User: The target is an NAD(P)H dehydrogenase (quinone) from Kangiella, possibly one domain of it, and the binder is an 87-residue minibinder.

Target: MQNKVLVLFAHPAYEQSIANRAMVSAIRDLEGVTFNDLYEKYPDFFIDVEEEQRLLKEHQIVIFQHPFYWYSSPSLLKEWQDVVLDYSFAYGEGGYQLSGKCLLNAVTIGGSESSYGSSGFNHYPVEELLKPFEQTAIFCGMRYLKPFVLYDALALSDSELADEAHRYAQLLRSLRDDDSLIQEGGY

Starting design: MNVEEVRSLKEGMQESEEARRYYKAAEWYFKQRDEYRASGDPRMIFFMGGTLERWRRKLRRELRRLLRNPSASPRLKRVLSEILRAL

Structure prediction before any mutation:
């Protein structure tokens, strides 16, 4: 049995992102992958909560794909979290609909990997800066998986971008095909 | 107005994609507001209070804009007015 992978894509200016275009091109037609472009669907921030919750119920792996804006995500992804992860769906009474599912971030970053860490300009590794997403997953009963990070998003050559896009597609295939990620009940 | 009364207004908000989307937003708001008012759960109170107020203000702004659209049908205008009075 394959896991279904839901990519929640949040980029306010997707056409201007060479890195995100390469990543999306590599994965949107993969078997078992649903590509969900939030800014395309909801430019006015009026999210269809019922539809988004239907998509979540239908998938085992959820990926937040977005640029690393202000050490976090674009605003629409936060709005999505605020309204889709609601009472009696994601938490509270009967709120176990996400229990046992997996979450990870797939982020594009303008800076270099060496600039993130105790000796870099950005004091923390990217994984540390993503801890609020990890804690959100835990709160909802989900497993948080190692993030996919594409550094130097504006500096990579075409061949380097193709390599990163290939690595991303390989990750999604491995998550789709990993029988050990399917869980029944609890966390 | 409770969420069931909002749902009875659904057919009056189907004349455009924008109206359909605003109906879905209003339905979600009133559903969550009714759960918020009935809940004693501190998590509901903490997480949803500010979000509900943000959506109430946004809905009021956008529904008023749609109400002022000269192309909006009389049926749509009546429904928008009912929802606005309840927000």

How does it sit?

Advisor: Mainly through its second and third helices. Binder Y22, A25, W55, K58, L59 and E62 surround F46 in a target loop, while W28 rests on target V49 and V83. Binder D41, R43, M44 and F47 cover the target's Y87, Y91 and F139. The site is also acidic: binder R21 pairs with target D44, K24 with D48 and E50, R54 with E79 and D82, and K58 with E79. Every structure and outcome here comes from computer modelling, with nothing measured.

User: What happens if the binder takes Q32M and W55R?

Advisor: The variant comes out about level in the prediction, so the parent sequence stays. M32, in helix 2, still touches target D86 but cannot make glutamine's hydrogen bond. In helix 3, R55 gives up tryptophan's contact with target F46, forms a salt bridge to E79 and takes over K58's hydrogen bond to the target's F45 backbone. Gains and losses may cancel.

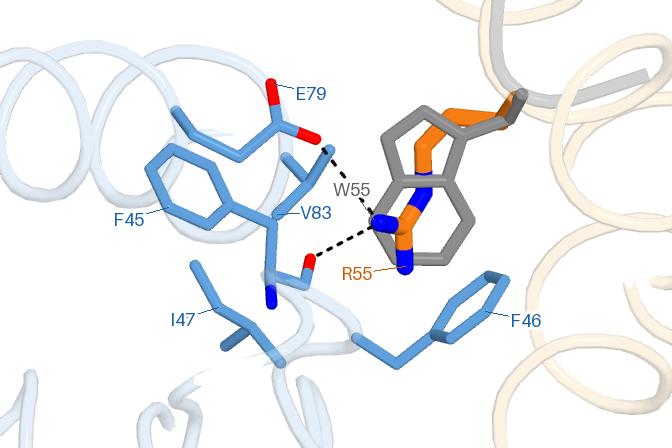
W55R beside target F45, F46, E79 and V83, with the old side chain gray, the new one orange and target residues blue. Here and below, any dashes link polar atoms that lie close in one sampled model; the text goes by what most predictions agree on, which may be fewer bonds.

User: And Q32F with L59K?

Advisor: This comes out far behind in the prediction, and the model cannot place the binder reliably. Position 32 loses its polar group for target D86, and a charge replaces the leucine against target F46. Either could be costly, but there are no dependable new contacts to check.

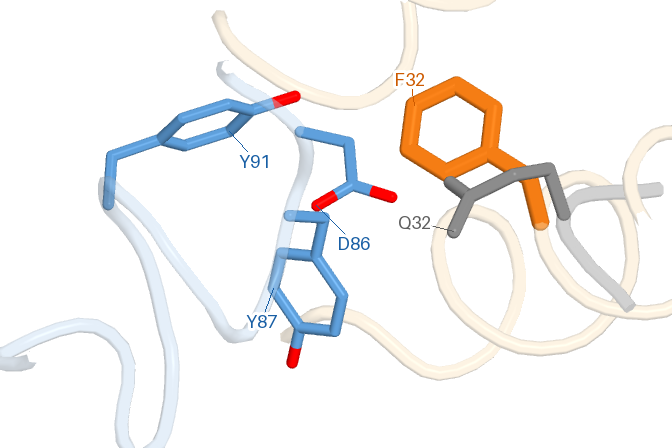
Q32F with target D86, Y87 and Y91.

User: What about Q32H and R54H?

Advisor: The prediction puts the pair behind. H32 keeps the hydrogen bond to target D86, but H54 in helix 3 only grazes target E79, where arginine bridged both E79 and D82. A shorter, mostly neutral side chain probably serves those acids poorly.

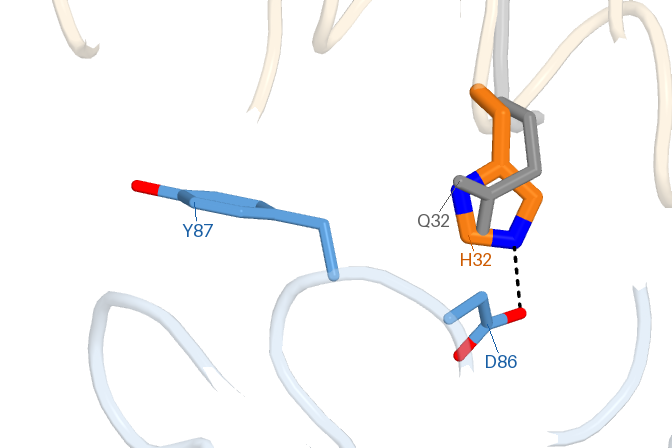
Q32H next to target D86 and Y87.

User: How do D41W and K58M fare?

Advisor: They come out behind in the prediction. Binder D41, in a loop, touched target Y87, whereas W41 finds no lasting partner. M58 still lies against target F46 but lacks the amine that bound E79 and the F45 backbone. Both losses may matter.

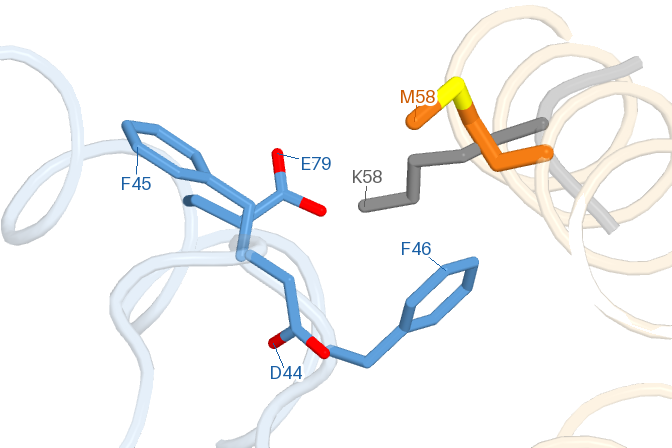
K58M among target D44, F45, F46 and E79.

User: What do E35M and F47L do?

Advisor: This variant comes out ahead in the prediction and becomes the parent sequence. In helix 2, E35 only brushed target Y87 and S88, while M35 settles against both. In helix 3, L47 keeps phenylalanine's contacts with target Y91 and F139. Binder W28 and Q32 gain hydrogen bonds to the target backbone, and W55 reaches target I47. Methionine plausibly suits a tyrosine ring better than an acid does, though the credit cannot be divided.

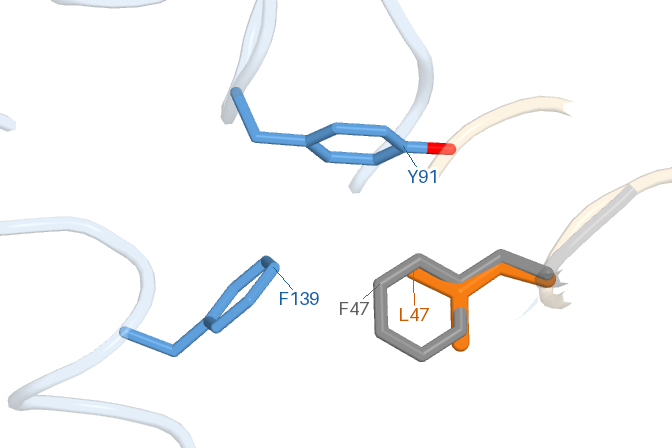
F47L facing target Y91 and F139.

User: Suppose L47F restores the phenylalanine, together with M44A.

Advisor: That falls behind in the prediction. Binder A44 still touches target Y87, and F47 touches Y91 and F139 as leucine did, but the backbone hydrogen bonds just gained by W28 and Q32 disappear. Alanine's smaller surface or the bulkier ring may alter how the binder seats.

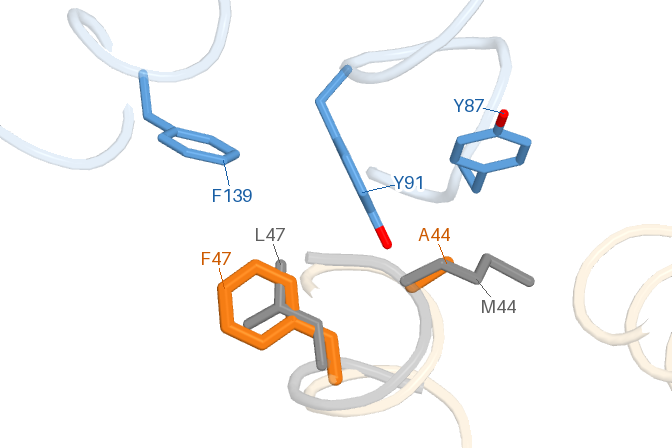
L47F and M44A with target Y87, Y91 and F139.

User: And K24R with A25P, both in helix 2?

Advisor: The prediction has them roughly even with the parent sequence, which is kept. Binder K24 pairs with target D48 in the parent, and R24 reaches both D48 and E50. P25 touches target F46 as alanine did. The extra salt bridge brings no net gain, perhaps because proline strains the helix.

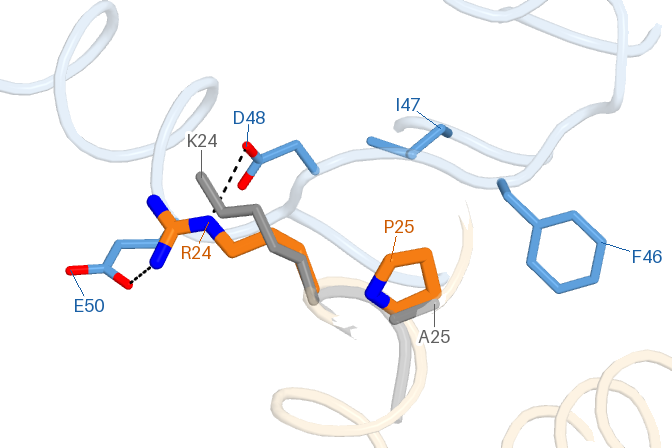
K24R and A25P near target F46, D48 and E50.

User: What comes of Q32R and K58Y?

Advisor: The variant comes out behind in the prediction. R32 gains a salt bridge to target D86, but binder W28 loses its hydrogen bonds to D86 and the V83 backbone. Y58 stays on target F46 and bonds to the D44 backbone, giving up lysine's links to F45 and E79. The new charge pair apparently does not cover these losses.

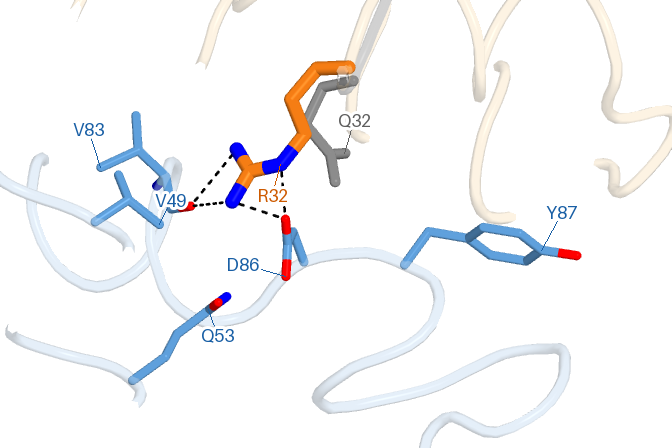
Q32R with target V83, D86 and Y87.

User: How about M44L and L47Y?

Advisor: In the prediction they land far behind. L44 keeps methionine's contact with target Y87, but Y47 has no stable hold where leucine met target Y91 and F139. Binder W28 and Q32 also lose their bonds to the target backbone. A larger ring with a hydroxyl may fit this aromatic patch badly.

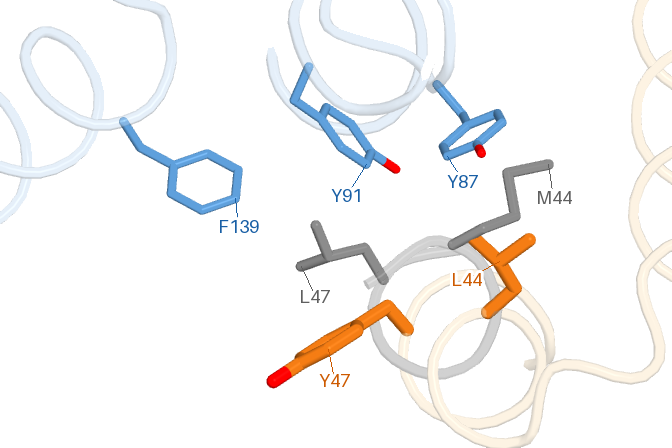
M44L and L47Y beside target Y87, Y91 and F139.

User: What about Y22E and R54P?

Advisor: These come out far behind in the prediction, with no trustworthy binding arrangement. The first swaps a ring lying on target F46 for an acid. The second removes the arginine that paired with target E79 and D82 and puts proline inside helix 3. Lost contacts and a distorted helix are both plausible causes.

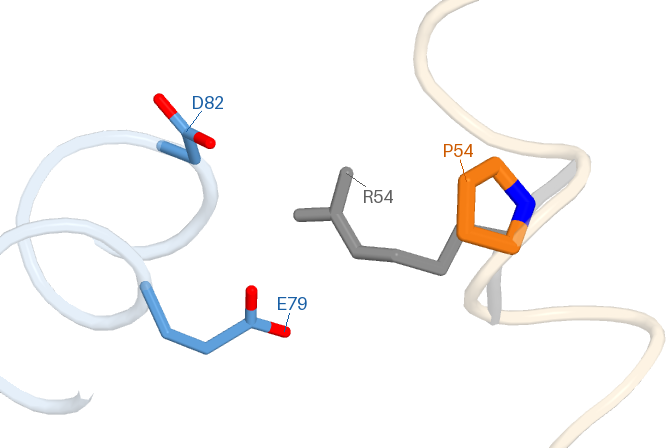
R54P near target E79 and D82, with the variant overlaid on the earlier design's pose.

User: And A25W with R43M?

Advisor: The prediction places this variant behind. W25 keeps alanine's contact with target F46 and adds a hydrogen bond to its backbone. In helix 3, R43 lay against target Y91 and F139, whereas M43 reaches only F139. Losing Y91 may be the cost, or tryptophan may crowd its site.

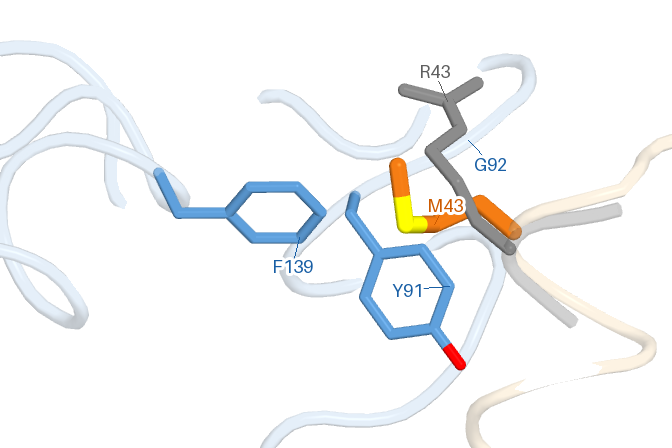
R43M with target Y91, G92 and F139.

User: What happens with Q32N and D41S?

Advisor: They come out far behind in the prediction. One carbon shorter than glutamine, N32 hardly reaches target D86 and loses the hydrogen bonds to it and the Y87 backbone. S41 still touches target Y87, while binder M35 slips off S88. Whether those losses account for so large a drop is unclear.

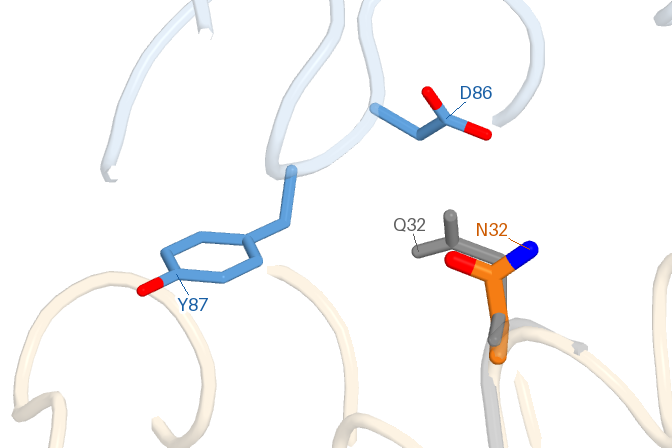
Q32N next to target D86 and Y87.

User: And Q32D with E62A?

Advisor: This pair comes out ahead in the prediction and is carried forward as the parent sequence. The contacts do not explain it well: D32 loses glutamine's hydrogen bonds and puts a negative charge near target D86. A62, in helix 3, keeps touching target F46 while shedding an acid, which may help beside an acidic target. Binder R21 regains a bond to the target's F46 backbone and S39 meets Y87, though K24 leaves D48. Neither change is tested alone.

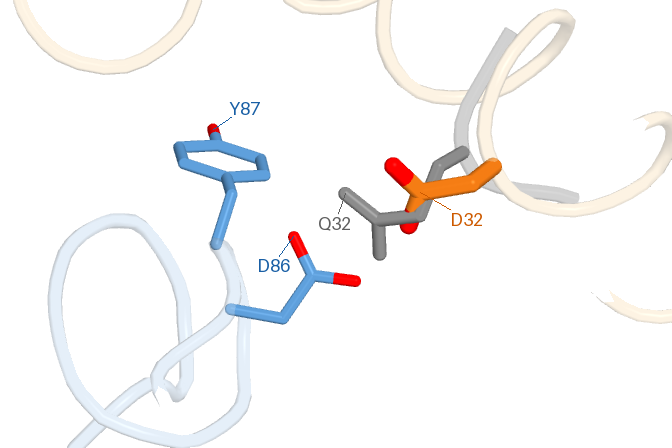
Q32D with target D86 and Y87.

User: What do D32H and K58R do?

Advisor: They end up behind in the prediction, even though H32 replaces the like-charge pairing with a hydrogen bond to target D86. R58 keeps the salt bridge to target E79 but loses lysine's bond to the F45 backbone, and binder M35 leaves target Y87. Positive charge alone may not be enough at position 58.

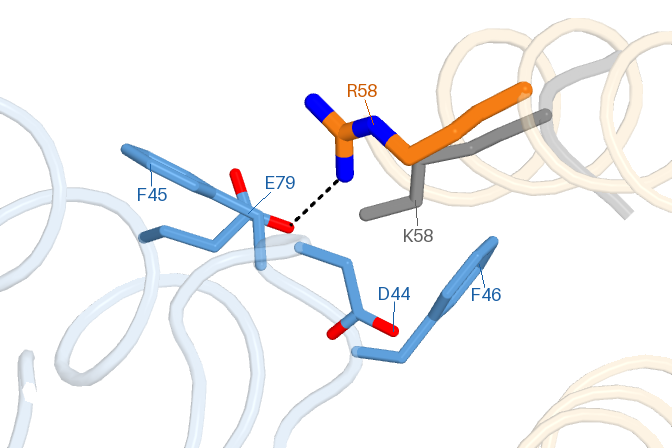
K58R among target D44, F45, F46 and E79.

User: How about S39G and K58N?

Advisor: The variant comes out behind in the prediction. Glycine in helix 2 gives up serine's contact with target Y87 and may loosen the helix. N58 still touches target F46 but loses both polar links, to E79 and the F45 backbone, as expected of a short, neutral side chain.

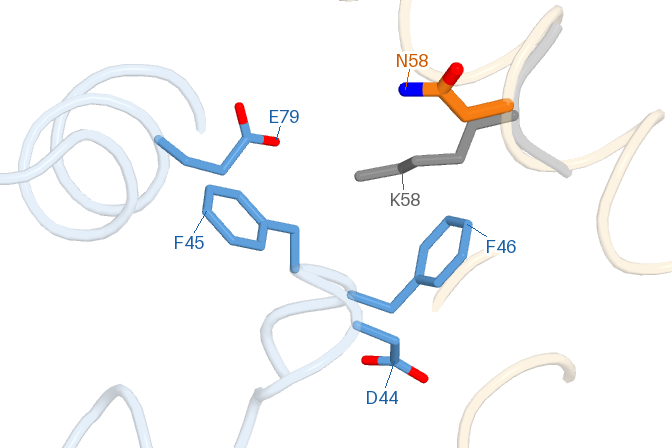
K58N with target D44, F45, F46 and E79.

User: And L47Y with A62T?

Advisor: The prediction leaves this behind the parent sequence. Y47 touches target Y91 but misses F139, where leucine met both, and binder S39 loses target Y87. T62 stays against target F46 like alanine. Both tyrosine variants lose the F139 contact, which suggests a poor fit at position 47.

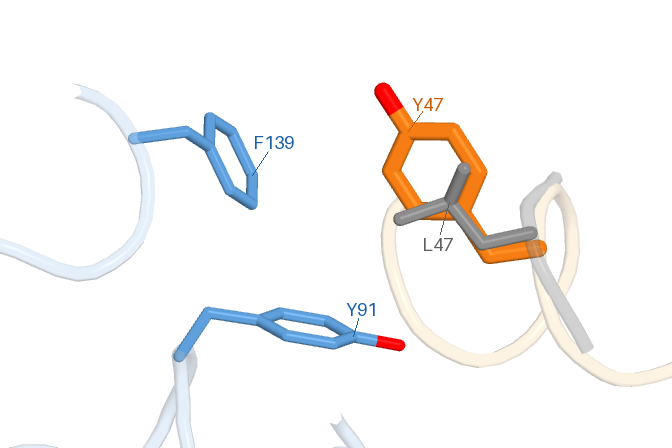
L47Y facing target Y91 and F139.

User: Which design is best overall?

Advisor: The one carrying Q32D, E35M, F47L and E62A. It comes out far ahead of the start in the prediction, with a confidently modelled interface.

Final design: MNVEEVRSLKEGMQESEEARRYYKAAEWYFKDRDMYRASGDPRMIFLMGGTLERWRRKLRRALRRLLRNPSASPRLKRVLSEILRAL

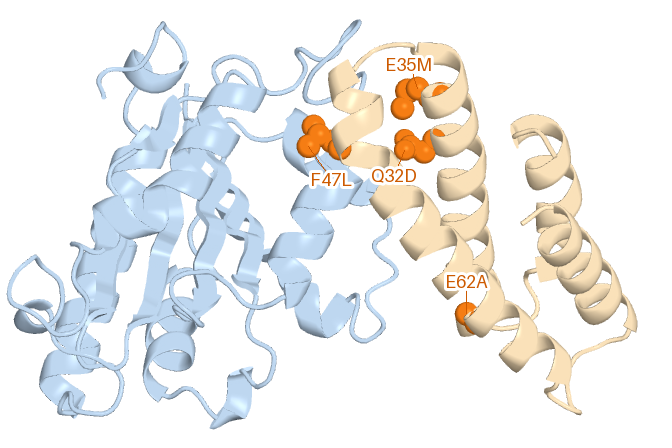
The final complex, with the target pale blue, the binder pale orange and the side chains that differ from the start as orange spheres.

User: What does this target want from a binder?

Advisor: The predictions favor nonpolar cover for its aromatic residues and long, positive side chains for its acids, although paired changes make each preference an inference. Target F46 is enclosed by binder Y22, A25, W55, L59 and A62, and V49 and V83 are covered by W28. Methionines at binder positions 35 and 44 suit target Y87, while L47 and R43 suit Y91 and F139.

Binder R21, K24 and R54 meet target D44, E50 and the E79 and D82 pair. Lysine is favored at 58, where it reaches both E79 and the F45 backbone, and every variant replacing it comes out behind. Position 32 follows no simple rule: the best design has aspartate there, and a bond to target D86 does not ensure a predicted gain.

The predictions argue against aromatic rings at 47, especially tyrosine, against short or neutral residues at 54 and 58, and, more tentatively, against new charges at 22 and 59 beside target F46.